# Side-chain requirements of a nanobody modelled against a Rhodococcus STAS domain

The target is a STAS domain-containing protein from Rhodococcus, and the sequence used here may represent one domain of it. The binding site combines helical residues with neighbouring loops, and presents acidic, basic and hydrophobic side chains.

Target sequence: MTQDSPASLATLLADPVDTPFDLRVSDGIVHVSGDIDLVTAPRLENTVRGAVTASTTVRLDLSGVEFFSSAGVTALENVLRDLPGGIEAVIAPSPRVMRTLTILGLDRSVPVVADAAELAPR

Starting nanobody (VHH), 118 residues: QVQLVETGGGLVQPGGSLKLSCAASGSVSSIVEMGWYRQAPGKQRELVATMLSSGVTYSEDSVKGRFTISRDNAKNTVYLQMNSLKPEDTAVYYCNAFANLGGYGDYWGQGTQVTVSS

In silico complex, binder last:
Amino acid sequence: MTQDSPASLATLLADPVDTPFDLRVSDGIVHVSGDIDLVTAPRLENTVRGAVTASTTVRLDLSGVEFFSSAGVTALENVLRDLPGGIEAVIAPSPRVMRTLTILGLDRSVPVVADAAELAPR
Amino acid sequence: QVQLVETGGGLVQPGGSLKLSCAASGSVSSIVEMGWYRQAPGKQRELVATMLSSGVTYSEDSVKGRFTISRDNAKNTVYLQMNSLKPEDTAVYYCNAFANLGGYGDYWGQGTQVTVSS
Repeated sequence: MTQDSPASLATLLADPVDTPFDLRVSDGIVHVSGDIDLVTAPRLENTVRGAVTASTTVRLDLSGVEFFSSAGVTALENVLRDLPGGIEAVIAPSPRVMRTLTILGLDRSVPVVADAAELAPR
Repeated sequence: QVQLVETGGGLVQPGGSLKLSCAASGSVSSIVEMGWYRQAPGKQRELVATMLSSGVTYSEDSVKGRFTISRDNAKNTVYLQMNSLKPEDTAVYYCNAFANLGGYGDYWGQGTQVTVSS
């Protein structure tokens, strides 16, 4: 288990200790690992929305993501619609994830870059 | 294990058409994306067209409007309809599947030659 807190019953019932999906928020960056599919996209949306509300703007780090579905793009577009400018940039080092985001048009709504170094330090 | 078998390549005159097929077998439920790549002599393999799990398709600019990817889910088969073929389309065409079999990875067919020559 990678969480520091004692394993709660809700944690054990929701996800195994070695779940492929995780969200961490640190210094205005939402770090995502695992799959973004129909099941996980609502968790992504809620977390990003909460982080934007708390910090005004966030960066979304997809370096730990191997598969990003259209449900994930819809989730991010919902946040951008409701909180314009709230997502400053998306970091997508995986060429496959970058291609999916571009095909589905997210790059028309927010900068999508392959390398965090393309962005100014926060 | 995922196996991919391409068929439908051949020799065709400029302006002609071909339809490629790629049949998937094995752990087909693990496949999340399928598509077509090509490799001309001396060049790197490049994406031609792909179909996302949602059914949304993409084609590279050089083939957009001429090539169409489609799928028959009952047969676990994707197709590439290639119209208005040009000599520049001459390449080995490879089927690709992106699948999660203990981790995400690309799986490739053996390739099928397409030659566009008068």

Residues are numbered sequentially along each chain, rather than by an antibody scheme. On the target, Ser70, Arg96, Arg99, Thr100, Ile103 and Leu104 lie in helices, while Asp35, Glu66, Phe67 and Ser69 lie in loops. The nanobody approaches with all three complementarity-determining regions (CDRs) and part of its framework.

All structures are computed, and every statement about binding is a prediction from the modelled interface rather than a measurement. Each mutant carries substitutions in the nanobody and is compared with the template, the best design up to that point.

## 1. Positions 98 and 104

Changing phenylalanine 98 to leucine and tyrosine 104 to histidine, both in CDR3, is predicted to impair binding severely. In the template, Phe98 rests against target Arg96, while Tyr104 hydrogen-bonds to target Asp35 and lies against Phe67. The mutant has no reliable pose. Reduced aromatic surface is a plausible cause, although the substitutions cannot be separated.

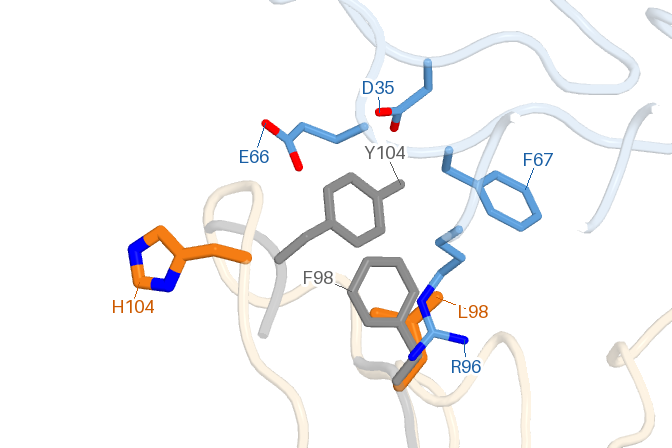
Phenylalanine 98 to leucine and tyrosine 104 to histidine on the template's pose, with old side chains gray, new ones orange, and target Asp35, Glu66, Phe67 and Arg96 blue. Only one of the repeated predictions is pictured each time, with dashes for its possible hydrogen bonds; the text follows the consensus of the predictions, so the two can differ.

## 2. Position 52

With leucine 52 to isoleucine in CDR2, predicted affinity falls. Leu52 makes hydrophobic contact with target Leu104, and the mutant cannot be placed with confidence. Isoleucine is equally nonpolar but branches closer to the backbone, which suggests that shape matters against this helix.

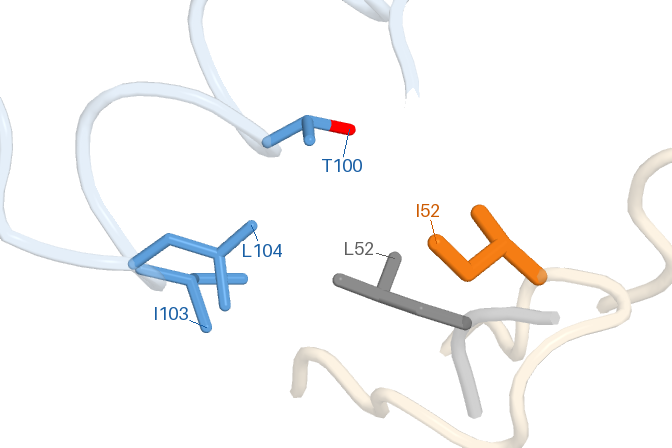
Leucine 52 to isoleucine, beside target Thr100, Ile103 and Leu104.

## 3. Positions 54 and 58

The CDR2 mutant combining serine 54 to tyrosine with tyrosine 58 to arginine scores far below the template. Ser54 only grazes target Ser70, whereas Tyr58 leans on target Ile103. No dependable complex emerges. Either added bulk at 54 or a positive charge near target Arg99 could be responsible.

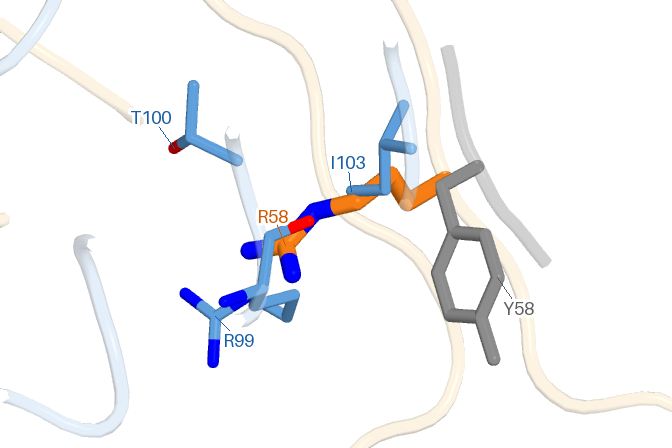
Tyrosine 58 to arginine on the template's pose, with target Arg99, Thr100 and Ile103.

## 4. Positions 104 and 106

Predicted affinity is much lower when CDR3 carries tyrosine 104 to tryptophan and aspartate 106 to valine. In the template, Tyr104 engages target Asp35 and Phe67, and Asp106 forms a salt bridge with target Arg96. Valine cannot supply that charge, but with the pose uncertain and both positions altered, neither substitution can be judged individually.

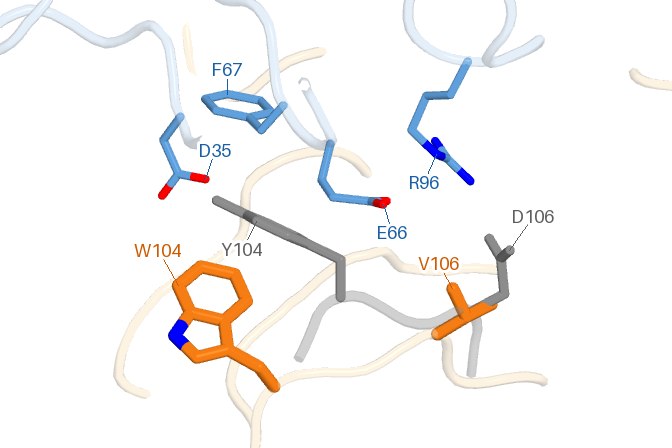
Tyrosine 104 to tryptophan and aspartate 106 to valine on the template's pose, with target Asp35, Glu66, Phe67 and Arg96.

## 5. Positions 98 and 103

Phenylalanine 98 to tyrosine, together with glycine 103 to serine, is predicted to improve binding. Within CDR3, Tyr98 preserves the ring contact with target Arg96 and adds a hydrogen bond to the backbone of target Glu66. Neither glycine nor serine at 103 touches the target consistently. The new hydroxyl at 98 is thus the likelier explanation, though serine could influence the loop indirectly. Both substitutions enter the template.

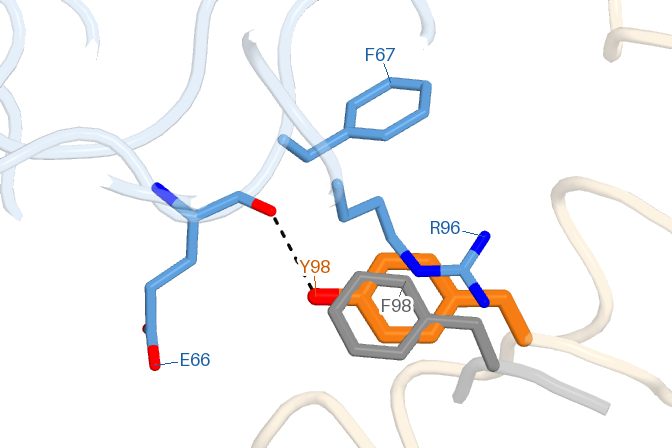
Phenylalanine 98 to tyrosine, beside target Glu66, Phe67 and Arg96.

## 6. Positions 33 and 58

A mutant with glutamate 33 to leucine in CDR1 and tyrosine 58 to valine in CDR2 is predicted to bind far worse. Glu33 pairs with target Arg96 and Arg99, and Tyr58 covers target Ile103. The mutant lacks a credible pose, perhaps because it loses both a counter-charge for the arginines and a broad packing surface.

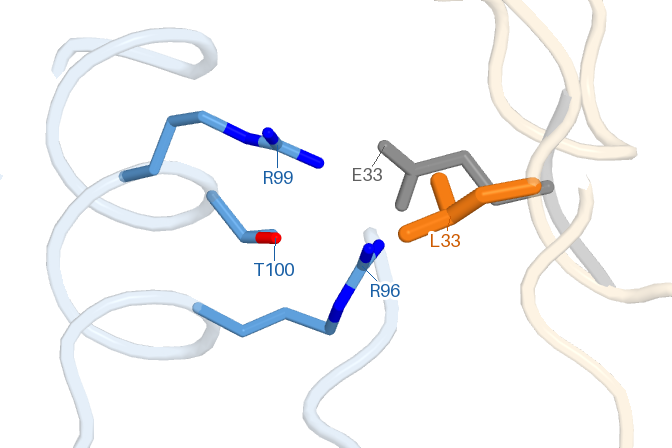
Glutamate 33 to leucine on the template's pose, with target Arg96, Arg99 and Thr100.

## 7. Position 104

Substituting tyrosine 104 to phenylalanine lowers predicted affinity. The ring still lies against target Asp35, Glu66 and Phe67, but the hydrogen bond to Asp35 disappears and the nanobody shifts. Since only a hydroxyl is removed, a donor facing the target's carboxylate appears to help anchor CDR3.

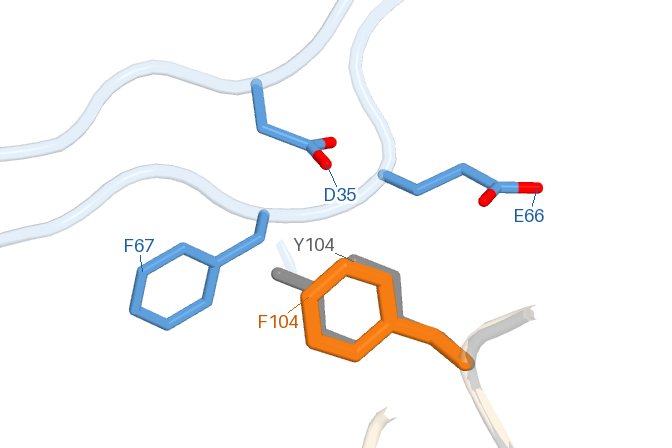
Tyrosine 104 to phenylalanine, with the old binder laid onto the new pose beside target Asp35, Glu66 and Phe67.

## 8. Positions 33 and 58

With glutamate 33 to aspartate and tyrosine 58 to phenylalanine, predicted affinity falls sharply. Both substitutions are conservative, yet the model finds no convincing arrangement. The shorter acid may not reach target Arg96 and Arg99 as Glu33 does, although loss of the hydroxyl from the ring beside target Ile103 may also contribute.

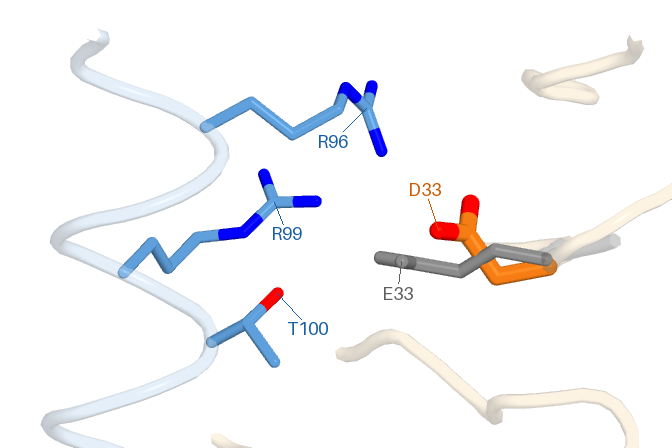
Glutamate 33 to aspartate on the template's pose, with target Arg96, Arg99 and Thr100.

## 9. Position 106

The single substitution aspartate 106 to glutamate scores far below the template. Asp106 is salt-bridged to target Arg96, and glutamate offers the same charge on a longer side chain, but the complex becomes uncertain. Charge alone is apparently insufficient, and the position of the carboxylate probably matters too.

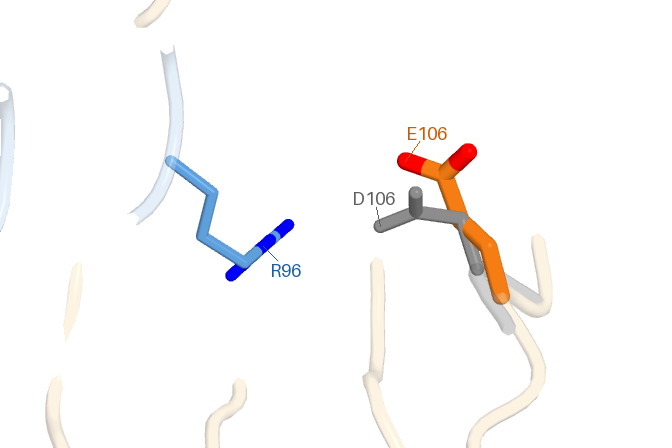
Aspartate 106 to glutamate on the template's pose, with target Arg96.

## 10. Positions 33 and 58

Pairing glutamate 33 to aspartate with tyrosine 58 to methionine is predicted to impair binding greatly. The template's contacts, from Glu33 to the target arginines and from Tyr58 to target Ile103, give way to an unresolved pose. Shortening of the acid is shared with mutant 8 and is therefore suspect, but both mutants also replace Tyr58.

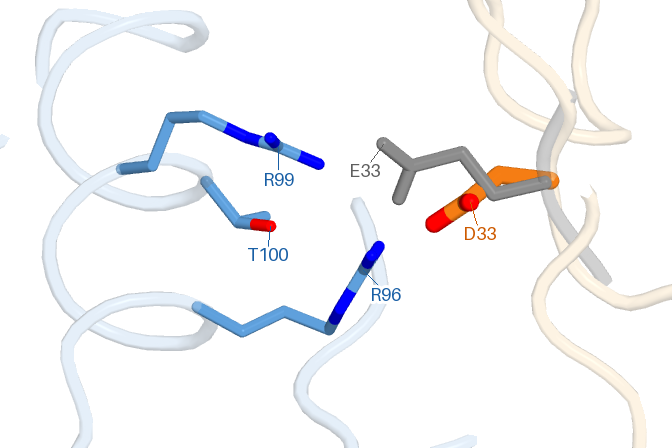
Glutamate 33 to aspartate on the template's pose, near target Arg96, Arg99 and Thr100.

## 11. Position 106

Predicted affinity drops steeply with aspartate 106 to glycine. Glycine has no side chain to pair with target Arg96 and may loosen CDR3, and no trustworthy pose results. Alongside the glutamate result, this points to a specific preference for the short acid.

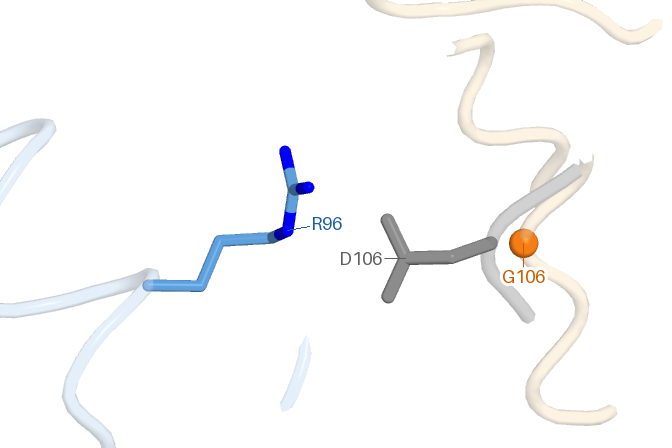
Aspartate 106 to glycine on the template's pose, with target Arg96.

## 12. Position 104

The tyrosine 104 to lysine mutant is predicted to bind much worse. A positive charge might seem suited to target Asp35 and Glu66, but the mutant is not confidently placed. A flexible chain presumably cannot replace a flat ring that lies against target Phe67 while holding a donor toward Asp35.

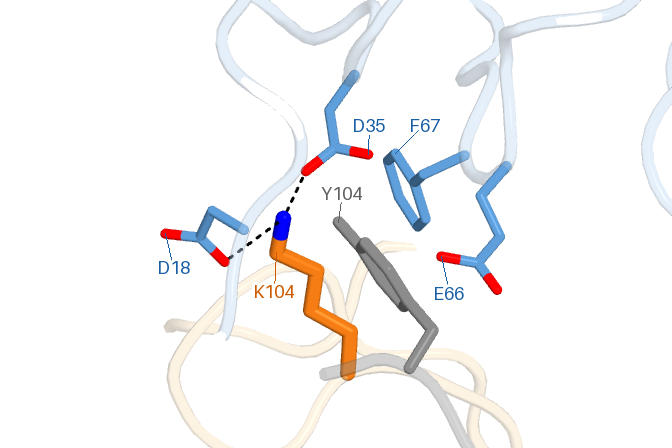
Tyrosine 104 to lysine, beside target Asp18, Asp35, Glu66 and Phe67.

## 13. Positions 53 and 58

With serine 53 to glutamate and tyrosine 58 to histidine, both in CDR2, predicted affinity rises. Ser53 scarcely reaches target Phe67. The longer Glu53 fits against target Phe67 and Ser69, and hydrogen-bonds to both the backbone and side chain of target Ser70. His58 retains the contact that tyrosine makes with target Ile103. The new contacts suggest Glu53 as the main contributor, without isolating it. Both substitutions are carried forward.

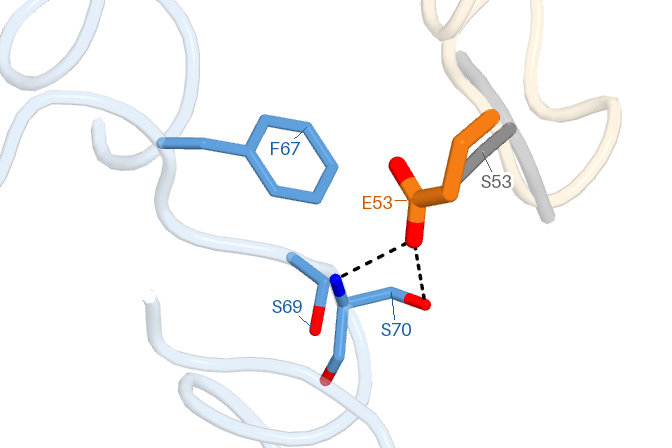
Serine 53 to glutamate, beside target Phe67, Ser69 and Ser70.

## 14. Positions 50 and 98

Threonine 50 to asparagine in CDR2, combined with tyrosine 98 to threonine in CDR3, gives a much lower predicted affinity. Thr50 only brushes target Ile103, whereas Tyr98 spans target Arg96 and the Glu66 backbone. The mutant's placement is doubtful. Threonine at 98 is probably too short to serve both partners, although an effect of Asn50 cannot be excluded.

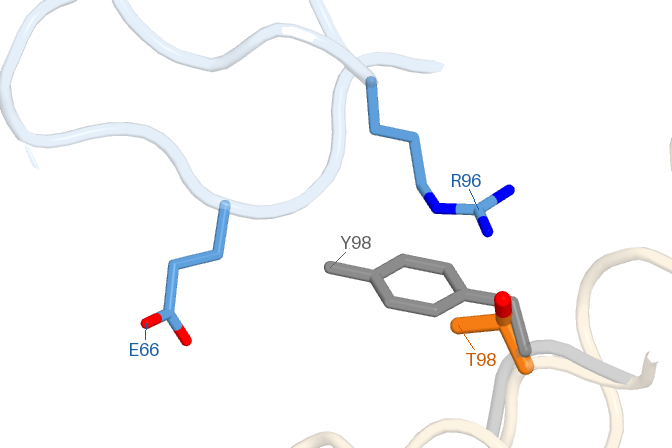
Tyrosine 98 to threonine on the template's pose, with target Glu66 and Arg96.

## 15. Positions 33 and 104

The combination of glutamate 33 to proline and tyrosine 104 to serine scores far below the template. It removes the acid paired with target Arg96 and the ring that meets target Asp35 and Phe67, and no reliable pose remains. Proline may also distort CDR1, so several explanations are possible.

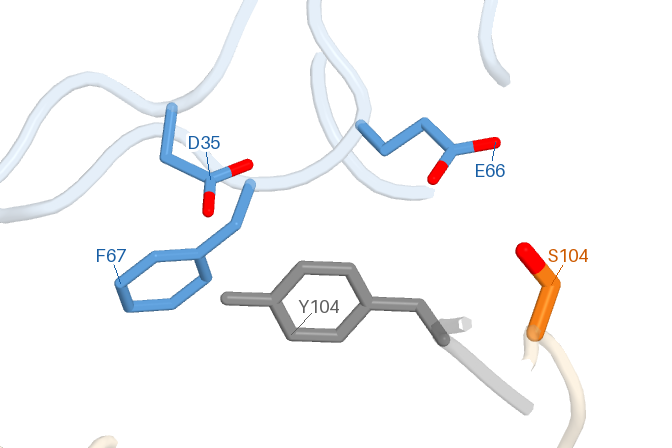
Tyrosine 104 to serine on the template's pose, with target Asp35, Glu66 and Phe67.

## 16. Positions 56 and 58

With valine 56 to threonine and histidine 58 to tyrosine in CDR2, predicted affinity is essentially unchanged. The more polar Thr56 keeps only a faint version of valine's contact with target Leu104, while Tyr58 meets target Ile103 as histidine does. Both positions seem to tolerate these exchanges, unless their effects cancel. The template is retained.

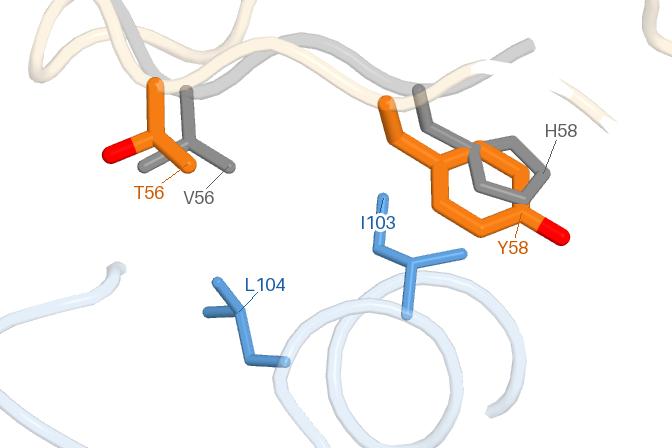
Valine 56 to threonine and histidine 58 to tyrosine, beside target Ile103 and Leu104.

## 17. Position 53

Changing glutamate 53 to threonine is predicted to impair binding severely. Glu53 extends past target Phe67 and Ser69 to hydrogen-bond with Ser70, and without it the pose becomes unreliable. Threonine, short and uncharged like the original serine, probably cannot reproduce these contacts. This single substitution supports a substantial role for Glu53.

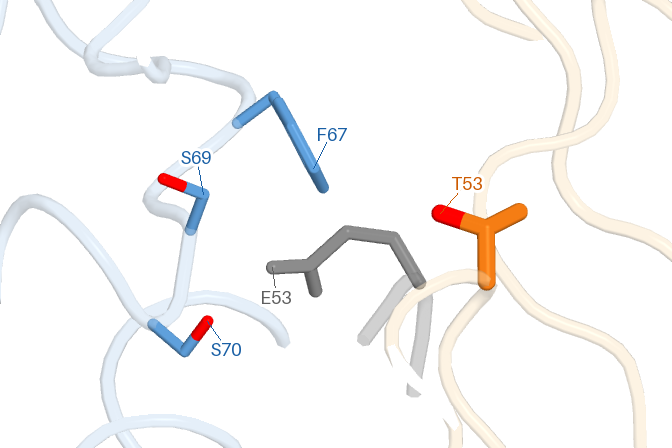
Glutamate 53 to threonine on the template's pose, with target Phe67, Ser69 and Ser70.

## 18. Position 104

Predicted affinity is higher with tyrosine 104 to tryptophan alone. Trp104 keeps the hydrogen bond to target Asp35 and the packing against Asp35 and Phe67, and also contacts target Glu66, which tyrosine does not in this template. The indole plausibly combines a donor with a broader aromatic face. This implicates the loss of Asp106 in mutant 4, although the backgrounds differ. Trp104 is retained.

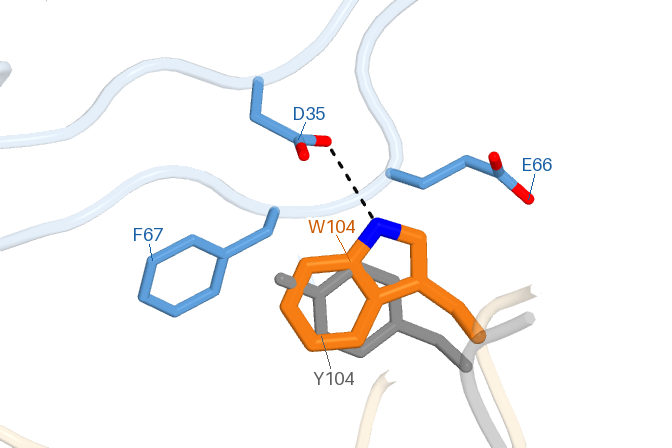
Tyrosine 104 to tryptophan, beside target Asp35, Glu66 and Phe67.

## The final design and the preferences of the site

Mutant 18 is the best design overall, carrying Glu53, His58, Tyr98, Ser103 and Trp104. It is predicted to bind far better than the starting nanobody, with moderate confidence in the modelled interface.

Final sequence: QVQLVETGGGLVQPGGSLKLSCAASGSVSSIVEMGWYRQAPGKQRELVATMLESGVTHSEDSVKGRFTISRDNAKNTVYLQMNSLKPEDTAVYYCNAYANLGSWGDYWGQGTQVTVSS

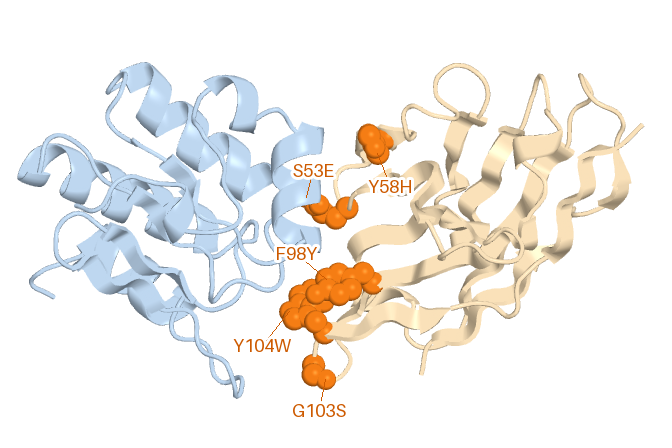
The final complex, with the target pale blue, the binder pale orange and side chains that differ from the start shown as orange spheres.

Against the target's loops, the predictions favor aromatic residues that also donate a hydrogen bond: tryptophan at nanobody position 104, facing Asp35, and tyrosine at 98, reaching the Glu66 backbone. Nanobody Val32 adds packing against target Phe67, and glutamate at 53 engages target Ser70.

For the target's arginines, the favored partners are nanobody Asp106, paired with Arg96, and Glu33, paired with Arg96 and Arg99, although Glu33 is never varied alone. Framework residues Tyr37 and Leu47 also meet target Arg99. The hydrophobic patch at target Ile103 and Leu104 is served by nanobody Leu52 and Val56, with histidine or tyrosine at 58.

The predictions argue against removing or resizing the nanobody's acids at 33, 53 and 106, introducing isoleucine at 52, or giving up the ring or donor at 98 and 104. Overall, they favor a binder that matches this site in side-chain length and shape as well as in charge.